Fitting a nanobody to a Bacteroidota thioesterase superfamily protein

A methionine on a helix marks one side of the site on this target, a thioesterase superfamily protein from Bacteroidota. The site also takes in a proline-threonine loop and a nonpolar patch near the C-terminus.

Target sequence: MPQSFNLEKLNKMCKNTMMEHLGIEFTEVSEGRLVAKMPIDERTIQPMKRLHGGATMALAESVGSAGSLTLVDPTKYAVLGVEISGSHVGATSGDFVIATGTIQHQGKTSHVWEIRVEDKNGKLISICRLTNRIIPIKSEK

Starting nanobody: QVQLVETGGGLVQPGGSLRLSCTASGFLVSISIMTWYRQAPGKQRELVAVIVVTLDETNYTDSVRGRFTISRDNTKNMVYLQMNSLKPEDTAVYYCNVFGSGSWGQGTQVTVSS

Computed backbone of the complex, before any changes:
């Protein structure tokens, strides 16, 4: 499947969601890896005018959840977030951050992603882990 | 409360066509995974078609691929199943559903008489 084709659908999926409102854009996709960027501006800053840690977690969640969608047939399986954790370990004076998600465990019923959030110079801002549950779409009873 | 109302069933000859409609309320079709199922007498309910609306991705069970088309109208909050080249084995009660709800409508009977 062409990478640019999958990326286009992922970004189209962001329309009218929190991801669009925060300015999140997916920029790269490959096997088990997904990259997005998010601006640091009035949409994503906290009261002291620094990047909001919660916005960073929303970016990380978006990368890992969309990443799992690239690893399943979305007409057969749904991806549901279970848990996200993260440590905010750096700050930046830049105007955007880059999140790189890498699959760490790809099971039949669960995926675990690592998401590294960096500024444009490669400085680590946050390190996150997301666990997703993979659920068949078939009717349940 | 999630509600699903299926209409458009009926009696049709083999080779004929029908269009089923599903009126949804209590949720937005535009952000949902919508499905059609069918259940013939004495059989388990089976998945027929799926649309992942946000991705505009569809899939079908093999026995209907190329003959049935799932679609939606987001502004009317409706889902459709266009059924062409109908066969006696398509005879069943048809249900629409939304992933995650666990709610079912009454269904609509499709009968293909040979």

None of these binders was made or assayed; all structures and binding effects are predictions. Residues are numbered sequentially along each chain, not by an antibody scheme.

At the start, the binder's Ile33 (CDR1) and Phe99 (CDR3) meet target Ile137, and Phe99 also covers target Ala78 and Ile135. CDR2 lies against target Lys9, Met13, Pro74 and Thr75. All edits are in the binder, and each variant is compared with the parent sequence, the best design so far.

What does Ile33→Phe do in CDR1? Predicted affinity decreases sharply. Isoleucine rests against target Ile137, whereas the phenylalanine variant cannot be placed reliably. The ring may be too bulky for this spot.

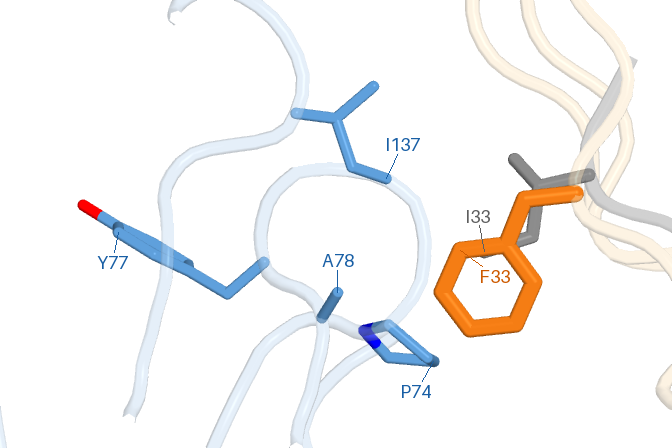
Ile33→Phe near target Pro74, Tyr77, Ala78 and Ile137, with the old side chain gray, the new one orange and target residues blue. In every panel, a dashed line is a polar contact in that particular model; the discussion ignores those that don't recur across predictions.

How does Thr54→Tyr fare in CDR2? It is predicted to bind better. Threonine only grazes target Met13, while tyrosine lies against it, probably because a broad ring suits methionine's polarizable side chain. This variant becomes the parent sequence.

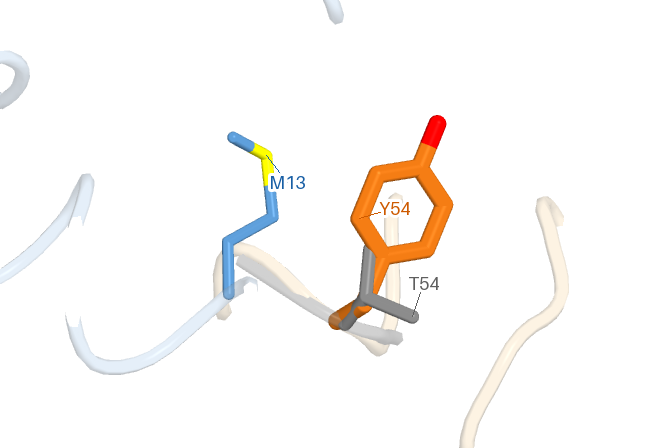
Thr54→Tyr beside target Met13.

What follows from Val52→Trp/Gly102→Trp? The variant is far inferior by the score. Val52 in CDR2 contacts target Thr75, and Gly102 in CDR3 has no lasting partner. With both tryptophans, no dependable binding arrangement emerges. Crowding is plausible, but either edit could be responsible.

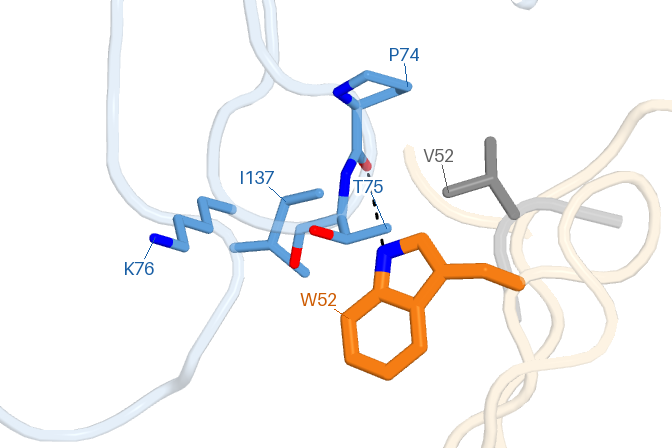
Val52→Trp with target Pro74, Thr75, Lys76 and Ile137.

What about Phe99→Leu in CDR3? This is a much poorer predicted binder. Phenylalanine spans target Ala78, Ile135 and Ile137, but leucine keeps only Ile137. Being nonpolar seems insufficient without the right shape to cover the patch.

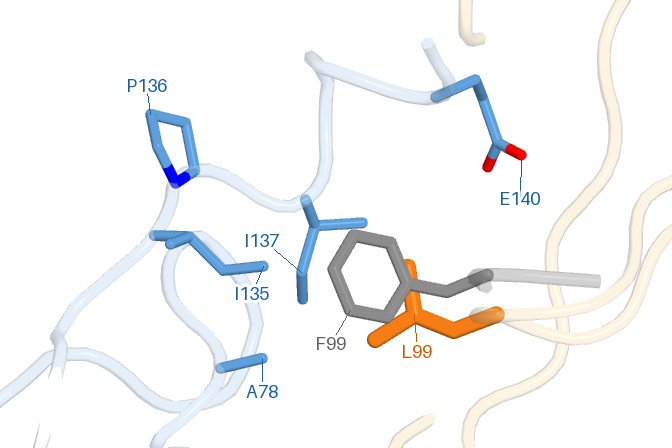
Phe99→Leu with target Ala78, Ile135 and Ile137.

How does Gly100→Arg/Gly102→Tyr compare? Predicted affinity is about the same, so neither edit is kept. Neither CDR3 glycine has a steady contact, nor does Tyr102. Arg100 reaches target Leu80 but lies near the positive target Arg133, while binder Asp56 gains a salt bridge with target Lys12. Repulsion may cancel the gains.

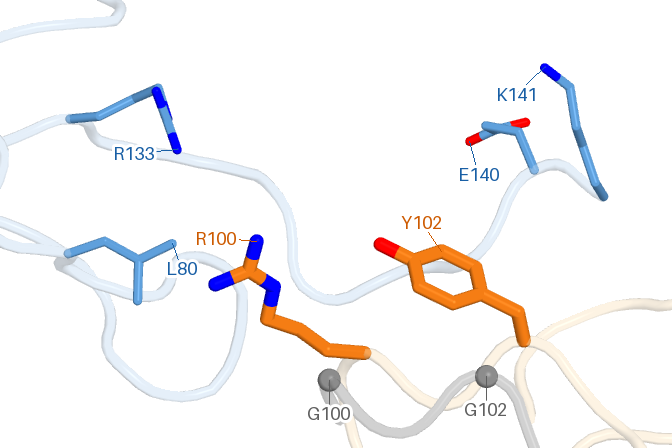
Gly100→Arg/Gly102→Tyr with target Leu80, Arg133, Glu140 and Lys141.

What happens with Val52→Ala/Leu55→Met in CDR2? It is predicted to bind far worse. Position 52 trades target Thr75 for Pro74, which binder Glu57 now also meets. Met55 keeps leucine's contacts with target Phe5 and Pro74 and adds Met13 and Leu69. Losing valine's fit against the loop may outweigh these additions, though the edits are not separated.

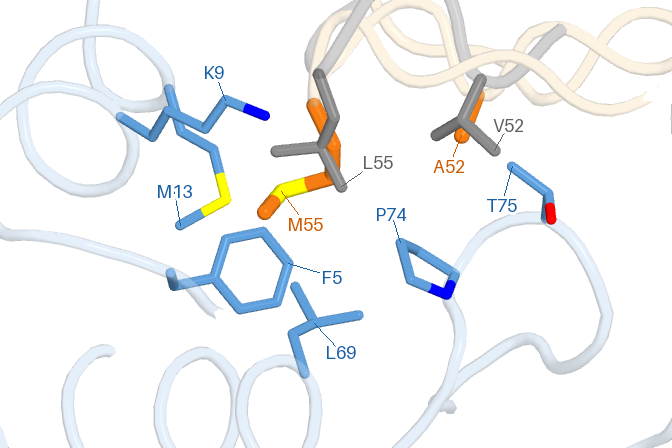
Val52→Ala/Leu55→Met with target Phe5, Met13, Leu69, Pro74 and Thr75.

Where does Ile33→Glu/Thr35→Ser/Phe99→Leu/Gly100→Gln lead? Predicted affinity decreases greatly. In CDR1, Glu33 still meets target Ile137, now putting a charge by a nonpolar side chain, and position 35 still only brushes it. Leu99 loses target Ala78, while Gln100 gains target Ile135 and binder Trp104 gains target Ser139. Leu99 is costly alone, so the other edits are hard to judge.

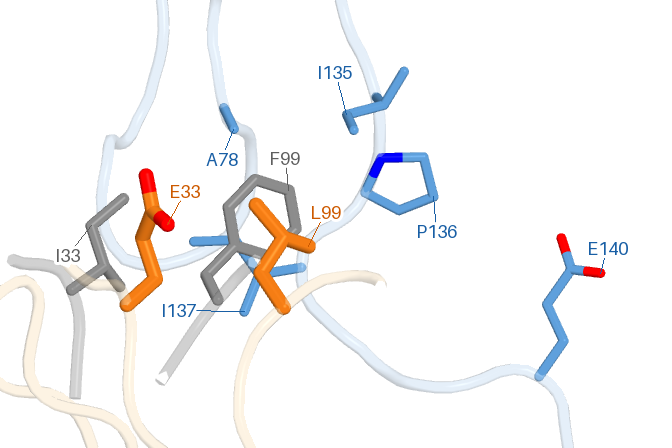
Ile33→Glu/Phe99→Leu with target Ala78, Ile135 and Ile137.

What is the effect of Ile31→Arg/Tyr54→Val/Gly100→Leu/Gly102→Asp? The variant is roughly level by the score, and the parent sequence stays. Positions 31, 100 and 102 lack stable contacts before and after, and Val54 gives up target Met13. The contacts do not explain why that loss carries no net cost.

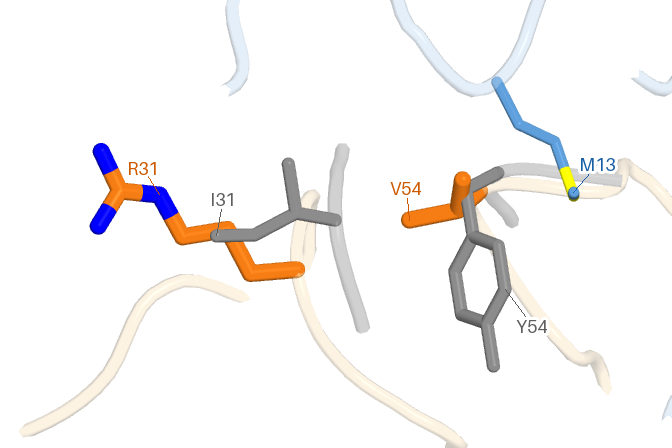
Ile31→Arg/Tyr54→Val with target Met13.

How does Val29→Ala/Ser32→Ala/Glu57→Leu/Gly102→Asp perform? Predicted affinity increases. In CDR2, Glu57's salt bridge with target Lys9 gives way to leucine lying against target Pro74 and Thr75, and binder Asp56 pairs with target Lys12. The other edited positions have no steady contact in either form. Nonpolar contact with the loop may be worth more than the old charge pair, but no edit is isolated. All four enter the parent sequence.

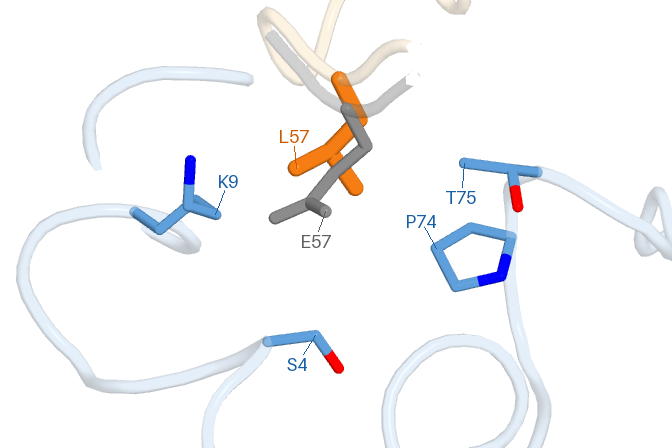
Glu57→Leu with target Ser4, Lys9, Pro74 and Thr75.

What comes of Leu28→Pro/Ala32→Ser/Tyr54→Val/Leu57→Glu? It is a poorer predicted binder. Glu57 returns to target Lys9 in place of Pro74 and Thr75, and binder Asp56 loses its salt bridge. Val54 keeps contact with target Met13 here, while CDR1 positions 28 and 32 remain without partners. This fits a preference for Leu57 without proving it.

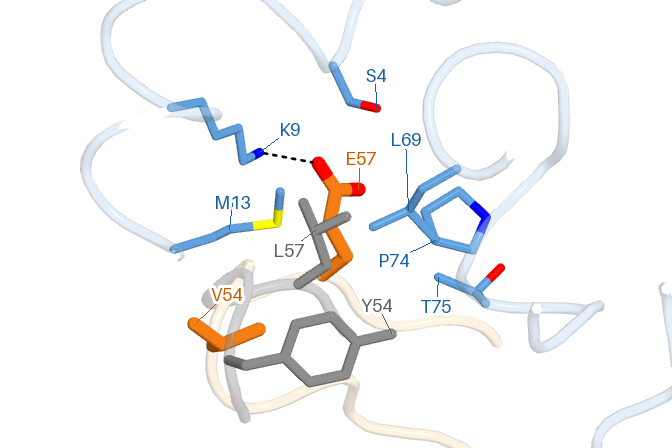
Tyr54→Val/Leu57→Glu with target Lys9, Met13, Pro74 and Thr75.

And Leu55→Phe in CDR2? The variant is predicted to bind worse. Leucine contacts target Phe5, Met13 and Pro74 and has a backbone hydrogen bond with target Lys9. Phenylalanine retains these and also presses against target Lys9, Leu10 and Leu69. The added contacts do not explain the decline; perhaps the rigid ring strains the fit.

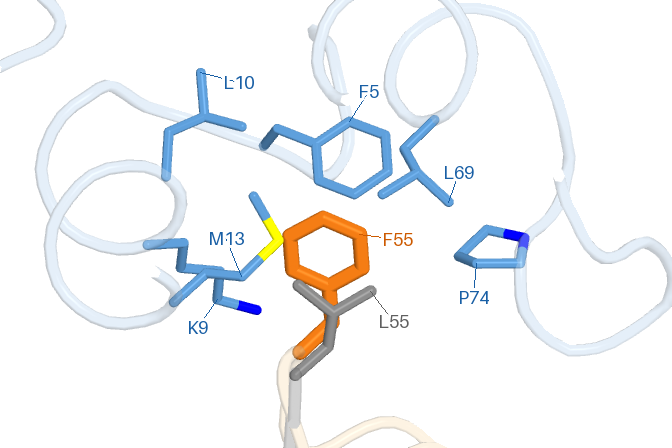
Leu55→Phe among target Phe5, Lys9, Leu10, Met13, Leu69 and Pro74.

What does Val50→Ile/Leu57→Tyr bring? By the score, it is far inferior. In the parent's CDR2, Val50 skims target Thr75 and Leu57 sits against Pro74 and Thr75. The variant has no trustworthy placement, suggesting limited room beside this loop for one or both larger side chains.

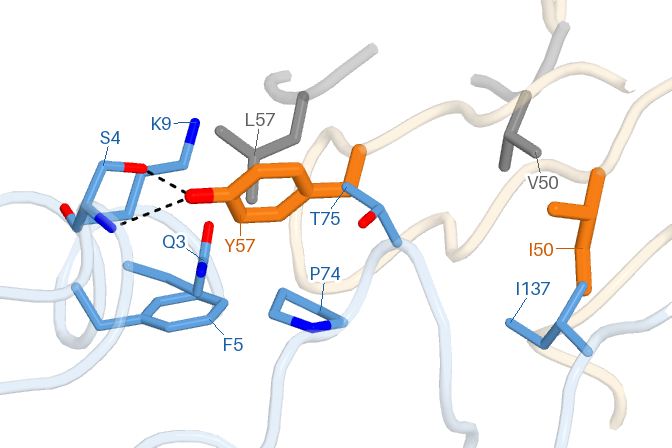
Val50→Ile/Leu57→Tyr with target Phe5, Lys9, Pro74, Thr75 and Ile137.

How does Val53→Ile fare in CDR2? Predicted affinity is essentially unchanged, and the parent sequence stands. Neither side chain holds a target contact, although neighboring binder Tyr54 now reaches target Leu69.

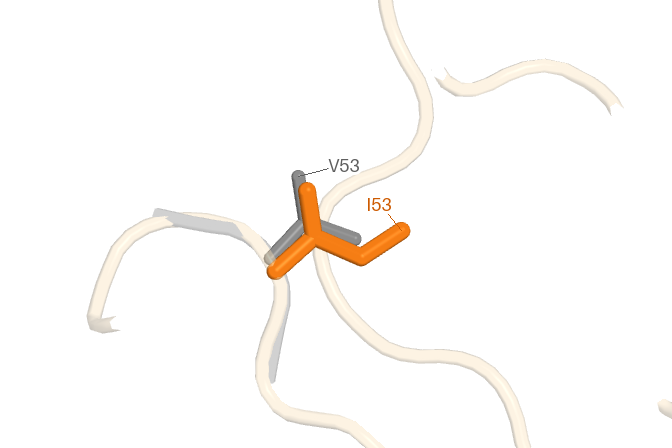
Val53→Ile, with no target residue near enough to draw.

What happens with Tyr54→Thr/Asp102→Ser? Predicted affinity decreases. Threonine loses tyrosine's contact with target Met13, while position 102 has no steady partner either way. Since Thr54→Tyr helps on its own, its reversal is the likelier cause.

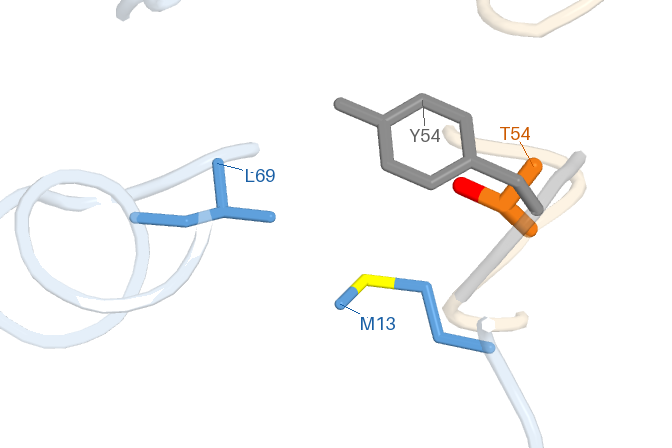
Tyr54→Thr with target Met13 and Leu69.

What about Thr35→Ile/Tyr54→Glu/Asn59→Tyr/Phe99→Tyr? The result is a far poorer predicted binder. Position 35 stays marginal at target Ile137, and Glu54 only brushes target Lys12 and Met13. In CDR2, Tyr59 meets target Thr75 and Lys76 but lacks asparagine's hydrogen bond to Thr75. Tyr99 loses target Ile135. Binder Val52 gains target Pro74, while framework Tyr37 loses its hydrogen bond to the backbone of target Ser139. Several losses probably add up.

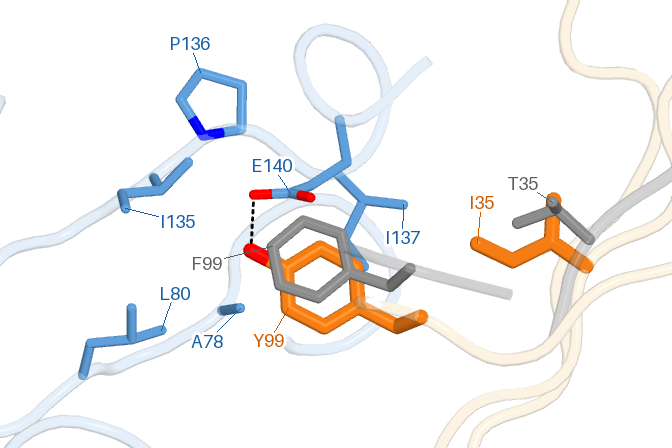
Thr35→Ile/Phe99→Tyr with target Ala78, Leu80, Ile135 and Ile137.

How does Ser30→Gly/Val53→Ile compare? It is predicted to bind better, and both edits are kept. Neither position engages the target before or after, and binder Leu57 loses target Pro74, so the contacts offer no explanation. Because Ile53 alone changes little, Gly30 appears to matter, by itself or with Ile53, perhaps by letting CDR1 adopt an easier backbone shape.

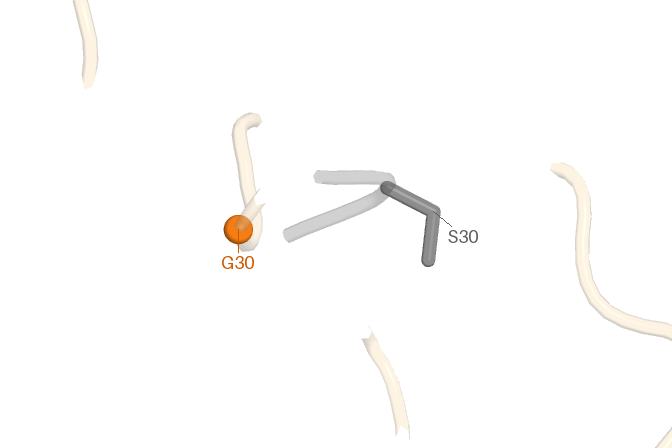
Ser30→Gly, with the old binder laid onto the new pose and no target residue near enough to draw.

That variant is the best overall, and a far better predicted binder than the start, with a confidently modelled interface. It carries Val29→Ala/Ser30→Gly/Ser32→Ala/Val53→Ile/Thr54→Tyr/Glu57→Leu/Gly102→Asp.

Final nanobody: QVQLVETGGGLVQPGGSLRLSCTASGFLAGIAIMTWYRQAPGKQRELVAVIVIYLDLTNYTDSVRGRFTISRDNTKNMVYLQMNSLKPEDTAVYYCNVFGSDSWGQGTQVTVSS

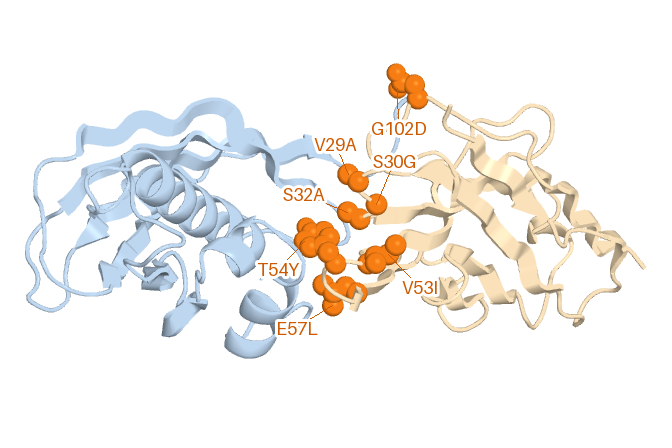
The whole final complex, with the target pale blue, the binder pale orange and side chains that differ from the start as orange spheres.

The predictions favor a binder that covers the target's nonpolar surfaces with closely fitted side chains. At one end, binder Phe99 spreads over target Ala78, Ile135 and Ile137, and aliphatic binder Ile33 also meets Ile137. In CDR2, they favor an aromatic Tyr54 against target Met13 and Leu69, and a medium-sized Leu55 among target Phe5, Met13 and Pro74. Target Thr75 is served by the binder's aliphatic Val52 and Leu57 and a hydrogen bond from its Asn59, while framework Tyr37 and Trp104 hold target Ser139.

The predictions disfavor phenylalanine at binder positions 33 and 55 and leucine at 99. Less certainly, since the edits come in groups, they argue against resizing Val52, adding bulk at 50 and 57, or giving up Asn59. Extra contacts alone do not ensure higher predicted affinity, and loop positions that never steadily touch the target can still matter.